Designing a nanobody against a Ferrimonas lipolytica helix-hairpin-helix protein

The target is a helix-hairpin-helix domain-containing protein from Ferrimonas lipolytica, possibly a single domain of it. The site lies mainly on helices near the end of the chain, together with adjoining loops. The binder is a nanobody (VHH) of 117 residues.

Target sequence: MSADKGTTTAAVKAPVSATSKAQSSKNRVNINSASATQLANGLTGIGAKKAQAIVEFRSTHGKFKNINELSKVKGIGAELIAKNIERIAL

Starting nanobody: QVQLQESGGGLVQPGGSLRLSCAASGSLGGVAYVGWYRQAPGKQREPVAISDSSGRTHYAEPVKGRFTISRDNAQNKVYLQMNSLKPEDTAVYYCWLLDKGSNGASWGQGTQVTVSS

Modelled complex:
């Protein structure tokens, strides 16, 4: 029985692997489920207008399949994605 | 998952230059972005230079005109040429990439750059 579900900091310290898959969305914003308010609060450089654009995009085009698809949202490009890479979950 | 290893860091005087290298264990052909981040003491990791899949480059404002990202897809290497270095550039520099299908970035272990007289 895995009673230590709250994975210790030791597990975070060692891996060189991608952090989003191995970690839950605790310190991240899920771009497929978060509200516009949650997106604006959790992502740097993304205010109300861009947060609403994310919500509208996934509503009309379907869920994001990967982080790179954020670049299809108007006003969101490589710089904003890179700035938030450690804050994005799917 | 691609493994990344940086090299080329060191101590340099203000106004000097360094060239960072990043060796990738796999092909760079499927990545959406590849680039460099840095983390200065007491600060959060921040992007420095990005090369996107179309070959377009993007730079953080403090390094524009001084830093140049390039890559060699045949050798699966990414470079950061850093010129006119300032004490404010002192940081651990990380190579990173985002695969087109990935839900997260891959990171190198970092290389220290210290700009001090």

All structures and outcomes here are a structural model's predictions, plausible but untested by experiment. Numbering is sequential along each chain and follows no antibody scheme. Every mutation is in the nanobody, and each trial is compared with the parent sequence, meaning the best design so far.

1. In CDR3, Asn103 rests against target Leu90. Would p.Asn103Thr be a stronger or a weaker candidate for binding? Prediction: much stronger, it seems. Thr103 touches the same leucine, and its methyl group may suit that nonpolar neighbour better than an amide does. This variant becomes the parent sequence.

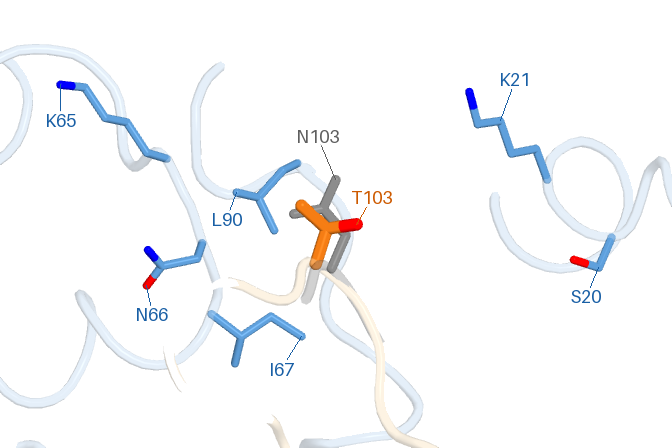
The p.Asn103Thr mutation near target Lys65, Asn66, Ile67 and Leu90, with the old side chain gray, the new one orange and target residues blue. These views use one predicted model apiece and draw its polar contacts as dashes; the text counts only contacts that most of the models share.

2. Ser102 in CDR3 forms a backbone-to-backbone hydrogen bond with target Ile67. Is p.Ser102Val better, worse or the same for binding? Prediction: far worse. The model finds no reliable way to dock the variant. Branched valine may hinder the loop shape that this bond requires, and serine stays.

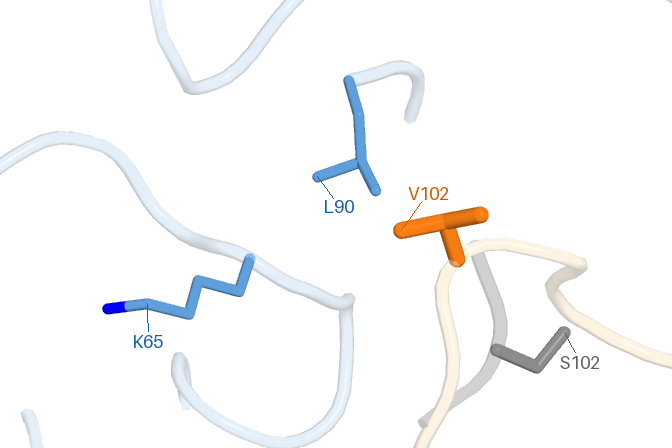
The p.Ser102Val mutation with target Lys65 and Leu90.

3. In CDR3, Leu98 packs against target Ile67, Asn68 and Ile85, while Gly101 grazes target Asn66. What happens to binding with p.Leu98Arg and p.Gly101Arg together? Prediction: it likely falls sharply. No dependable complex emerges, and the pair is dropped. A charge between two isoleucines could be costly, but this trial cannot separate the mutations.

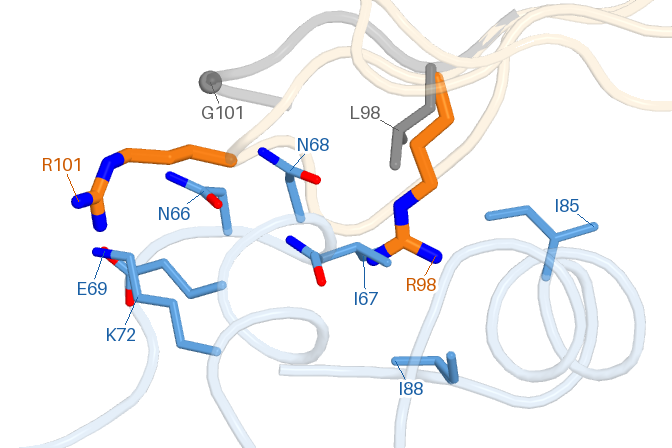
The p.Leu98Arg and p.Gly101Arg variant laid onto the parent's pose, near target Asn66, Ile67, Asn68 and Ile85.

4. Tyr33 in CDR1 hydrogen-bonds to target Asn68 and lies against target Ala78 and Ile81. Does p.Tyr33Phe give tighter, looser or the same binding? Prediction: much looser. Phe33 keeps the packing, and nanobody Pro47 gains contact with target Ala82, but the hydrogen bond disappears. The bulky ring may be a poor fit without its hydroxyl to compensate. The parent sequence stands.

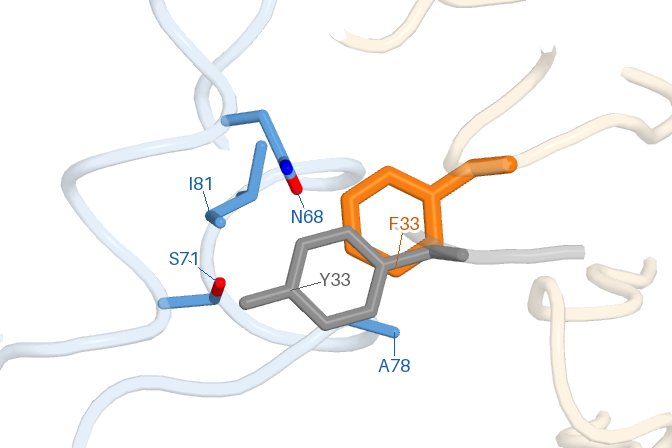
The p.Tyr33Phe mutation among target Asn68, Ser71, Ala78 and Ile81.

5. Would p.Tyr33Ile, replacing the same tyrosine beside target Asn68, Ala78 and Ile81, make a stronger or a weaker candidate? Prediction: stronger, it seems. Ile33 also keeps the packing and gives up the bond to Asn68, so that bond is dispensable. Nanobody Ile50 now reaches target Glu79, while nanobody Lys100 loses its backbone hydrogen bond to target Asn66. A compact, branched side chain probably fits this nonpolar patch better than a ring. The mutation is carried forward.

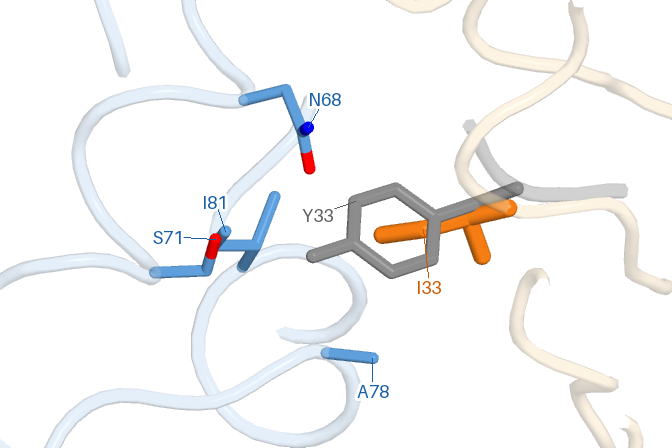
The p.Tyr33Ile mutation among target Asn68, Ser71, Ala78 and Ile81.

6. In CDR3, Ser102 bonds through its backbone to target Ile67, and Ala105 touches target Ile85. Is p.Ser102Gly with p.Ala105Pro better, worse or the same for binding? Prediction: better. Both contacts persist. Glycine may ease the turn while proline steadies the loop, though neither can be credited alone. Both join the parent sequence.

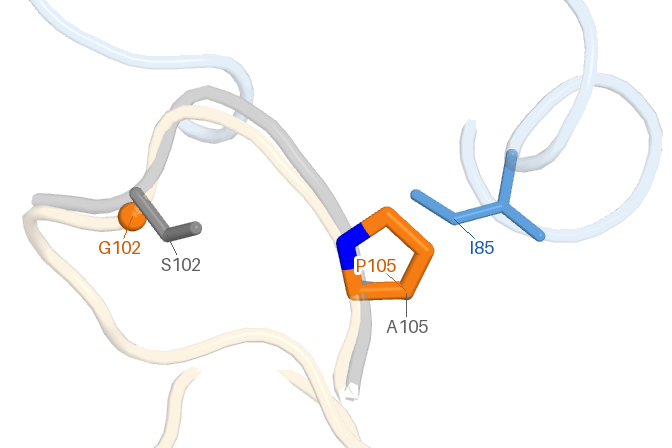
The p.Ser102Gly and p.Ala105Pro mutations with target Ile85, the old binder laid onto the new pose.

7. Leu98 sits among target Ile67, Asn68 and Ile85. What happens to binding with p.Leu98Tyr? Prediction: it likely drops steeply. The variant has no trustworthy placement on the target, perhaps because the ring is too large for the space. Leucine stays.

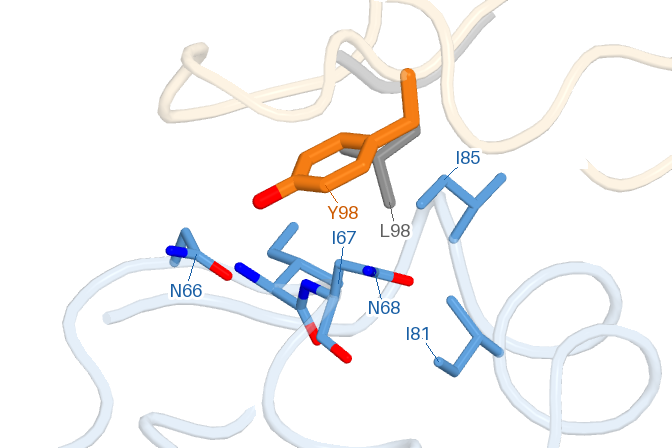
The p.Leu98Tyr variant laid onto the parent's pose, near target Ile67, Asn68, Ile81 and Ile85.

8. Gly104 in CDR3 only brushes target Ile67. Does p.Gly104Glu give tighter, looser or the same binding? Prediction: about the same. Glu104 makes equally little contact, suggesting that its charge can stay in solvent. The parent sequence is unchanged.

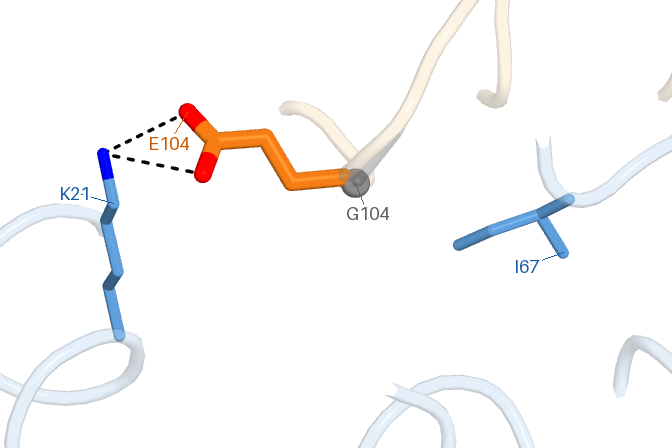
The p.Gly104Glu mutation near target Lys21 and Ile67, the old binder laid onto the new pose.

9. Ile33 packs against target Ala78 and Ile81, and Gly101 skims target Asn66. Would p.Ile33Leu with p.Gly101Pro be a stronger or a weaker candidate? Prediction: far weaker, it seems. The model cannot settle on a binding arrangement. Leucine's different branching might spoil the fit, or proline might distort CDR3. Neither is kept.

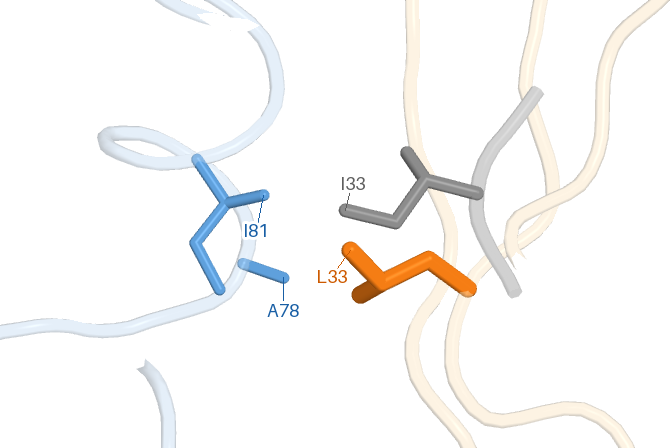
The p.Ile33Leu mutation beside target Ala78 and Ile81.

10. Gly104 lightly touches target Ile67, and Pro105 rests on target Ile85. Is p.Gly104Phe with p.Pro105Ile better, worse or the same for binding? Prediction: much worse. No convincing complex forms, and the pair is discarded. Added bulk or the loss of proline's constraint could be responsible.

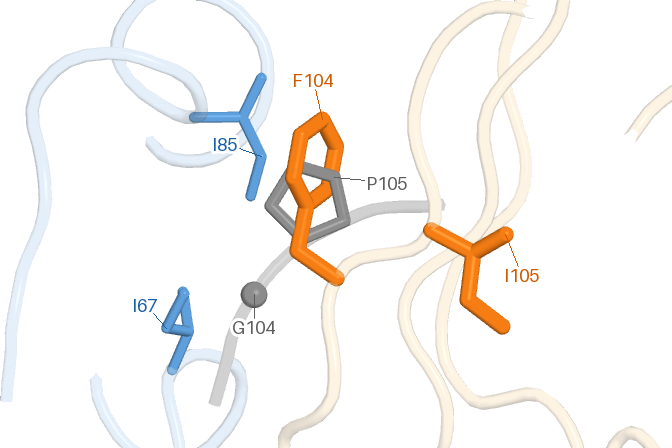
The p.Gly104Phe and p.Pro105Ile mutations near target Ile67 and Ile85.

11. Gly102 makes the backbone hydrogen bond to target Ile67. What happens to binding with p.Gly102Leu? Prediction: it likely goes down a long way. That bond is lost and Leu102 merely grazes target Asn66, although nanobody Lys100 regains its backbone bond to Asn66. As with valine, a larger side chain seems to disturb the loop. Glycine stays.

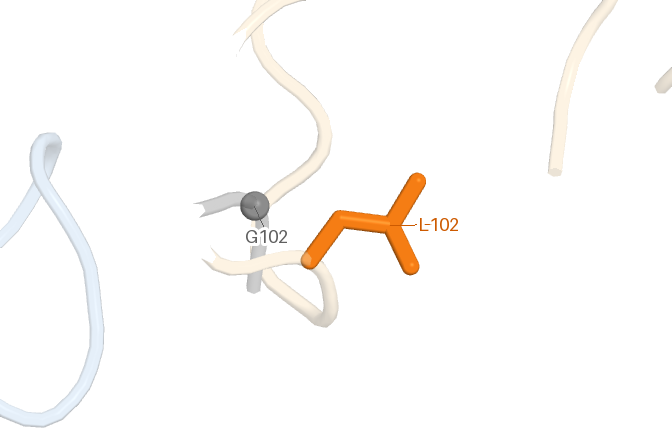
The p.Gly102Leu mutation, with no target residue close enough to draw.

12. Ile50 in CDR2 contacts target Ala78, Glu79 and Ala82, while Trp96 in CDR3 covers target Ala82 and Ile85. Do p.Ile50Tyr and p.Trp96Tyr together give tighter, looser or the same binding? Prediction: far looser. Tyr50 loses Ala78, and Tyr96 loses Ala82. Nanobody Ile33 picks up Ala82, but nanobody Pro47 and Leu98 part from target Lys83 and Asn68, respectively. The pair appears to shift the fit along the helix and is not kept.

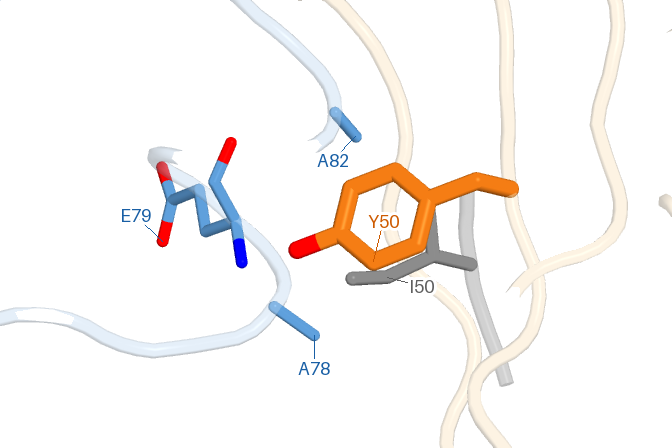
The p.Ile50Tyr mutation beside target Ala78, Glu79 and Ala82.

13. Gly101 has only glancing contact with target Asn66. Would p.Gly101Asp be a stronger or a weaker candidate? Prediction: neither; it seems equivalent. Asp101 is just as peripheral, so glycine does not appear essential here. The parent sequence stands.

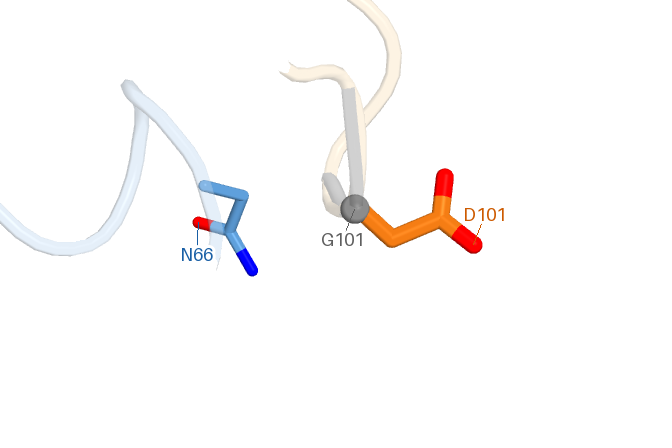
The p.Gly101Asp mutation beside target Asn66.

14. Asp52 in CDR2 brushes target Ala78, and Gly102 bonds through its backbone to target Ile67. Is p.Asp52Gly with p.Gly102Asp better, worse or the same for binding? Prediction: far worse. Gly52 has no lasting target contact, while Asp102 retains the bond. The contacts do not explain so large a loss, and either mutation could contribute. Both are dropped.

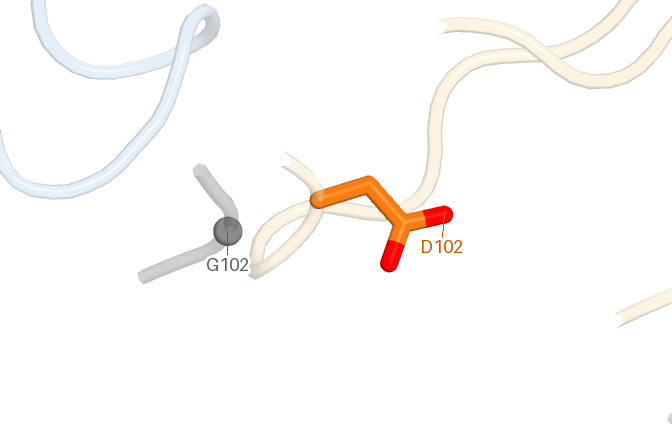
The p.Gly102Asp mutation, with no target residue near enough to show.

15. Ser53 in CDR2 has no consistent contact with the target. What happens to binding with p.Ser53Ala? Prediction: it likely stays put. Ala53 also remains clear of the target, which presumably makes the hydroxyl unimportant. The parent sequence is retained.

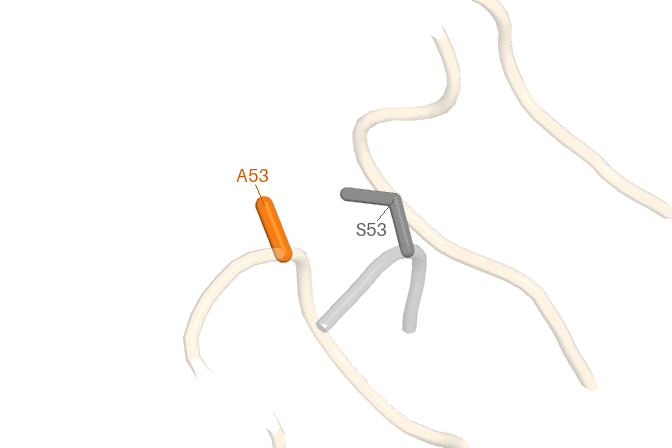
The p.Ser53Ala mutation, with no target residue within drawing range.

16. Leu98 packs against target Ile67, Asn68 and Ile85. Does p.Leu98Met give tighter, looser or the same binding? Prediction: much looser. The model offers no credible docking. Methionine is nonpolar too, but longer and unbranched, which suggests that leucine's shape matters. Leucine stays.

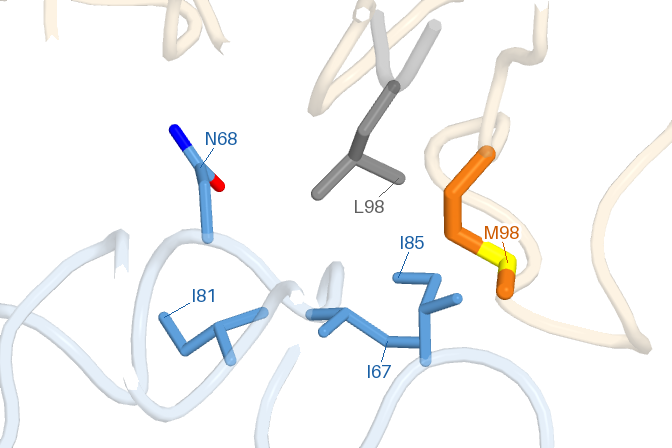
The p.Leu98Met mutation among target Ile67, Asn68, Ile81 and Ile85.

17. Leu98 touches target Ile67, Asn68 and Ile85, and Gly104 skims Ile67. Would p.Leu98Ile with p.Gly104Glu be a stronger or a weaker candidate? Prediction: weaker, it seems. Ile98 keeps only Ile67, while Glu104 forms a salt bridge with target Arg28. Since p.Gly104Glu alone made little difference, the likelier cause is isoleucine, which branches nearer the backbone and reaches less far. The pair is not kept.

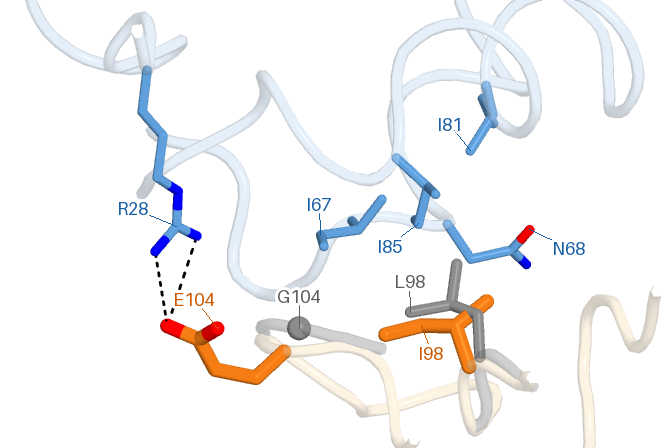
The p.Leu98Ile and p.Gly104Glu mutations near target Arg28, Ile67, Asn68, Ile81 and Ile85.

The best design overall comes from trial 6 and carries p.Tyr33Ile, p.Ser102Gly, p.Asn103Thr and p.Ala105Pro. It is predicted to bind far better than the starting nanobody, and its interface is modelled with confidence.

Final nanobody: QVQLQESGGGLVQPGGSLRLSCAASGSLGGVAIVGWYRQAPGKQREPVAISDSSGRTHYAEPVKGRFTISRDNAQNKVYLQMNSLKPEDTAVYYCWLLDKGGTGPSWGQGTQVTVSS

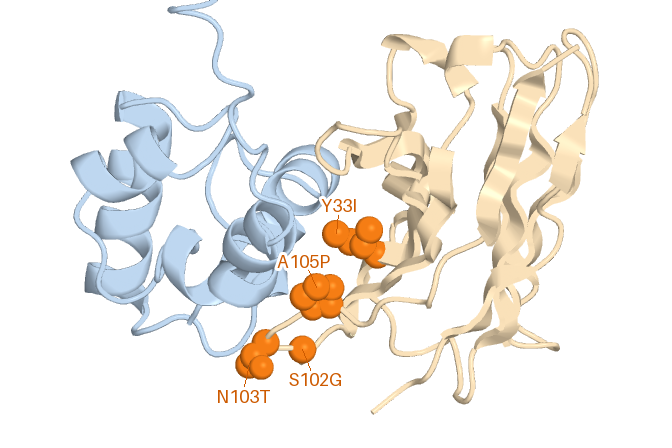
The whole final complex, with the target pale blue, the nanobody pale orange and the side chains that differ from the start as orange spheres.

For this target, the predictions favor closely fitted nonpolar side chains over target Ile67, Ala78, Ile81, Ala82 and Ile85. In the nanobody, that means compact isoleucine at 33, leucine at 98, and keeping Ile50 and Trp96, which were changed only together. In CDR3 they favor threonine at 103 against target Leu90, and glycine at 102, bonded through its backbone to target Ile67, paired with proline at 105 on target Ile85.

The framework supplies further contacts, though no trial tests them. Nanobody Tyr37 hydrogen-bonds to the backbone of target Ala82 and Lys83, Arg45 forms a salt bridge with target Glu86, and Trp107 lies against target Ile85 and Glu86.

The predictions argue against phenylalanine at nanobody position 33, any of the tested replacements for Leu98, and residues larger than serine at 102. Among the paired changes, they also disfavor tyrosines at 50 and 96 and added nonpolar bulk at 104 and 105. At the edges, Ala53, Asp101 and Glu104 are each tolerated but bring no predicted gain.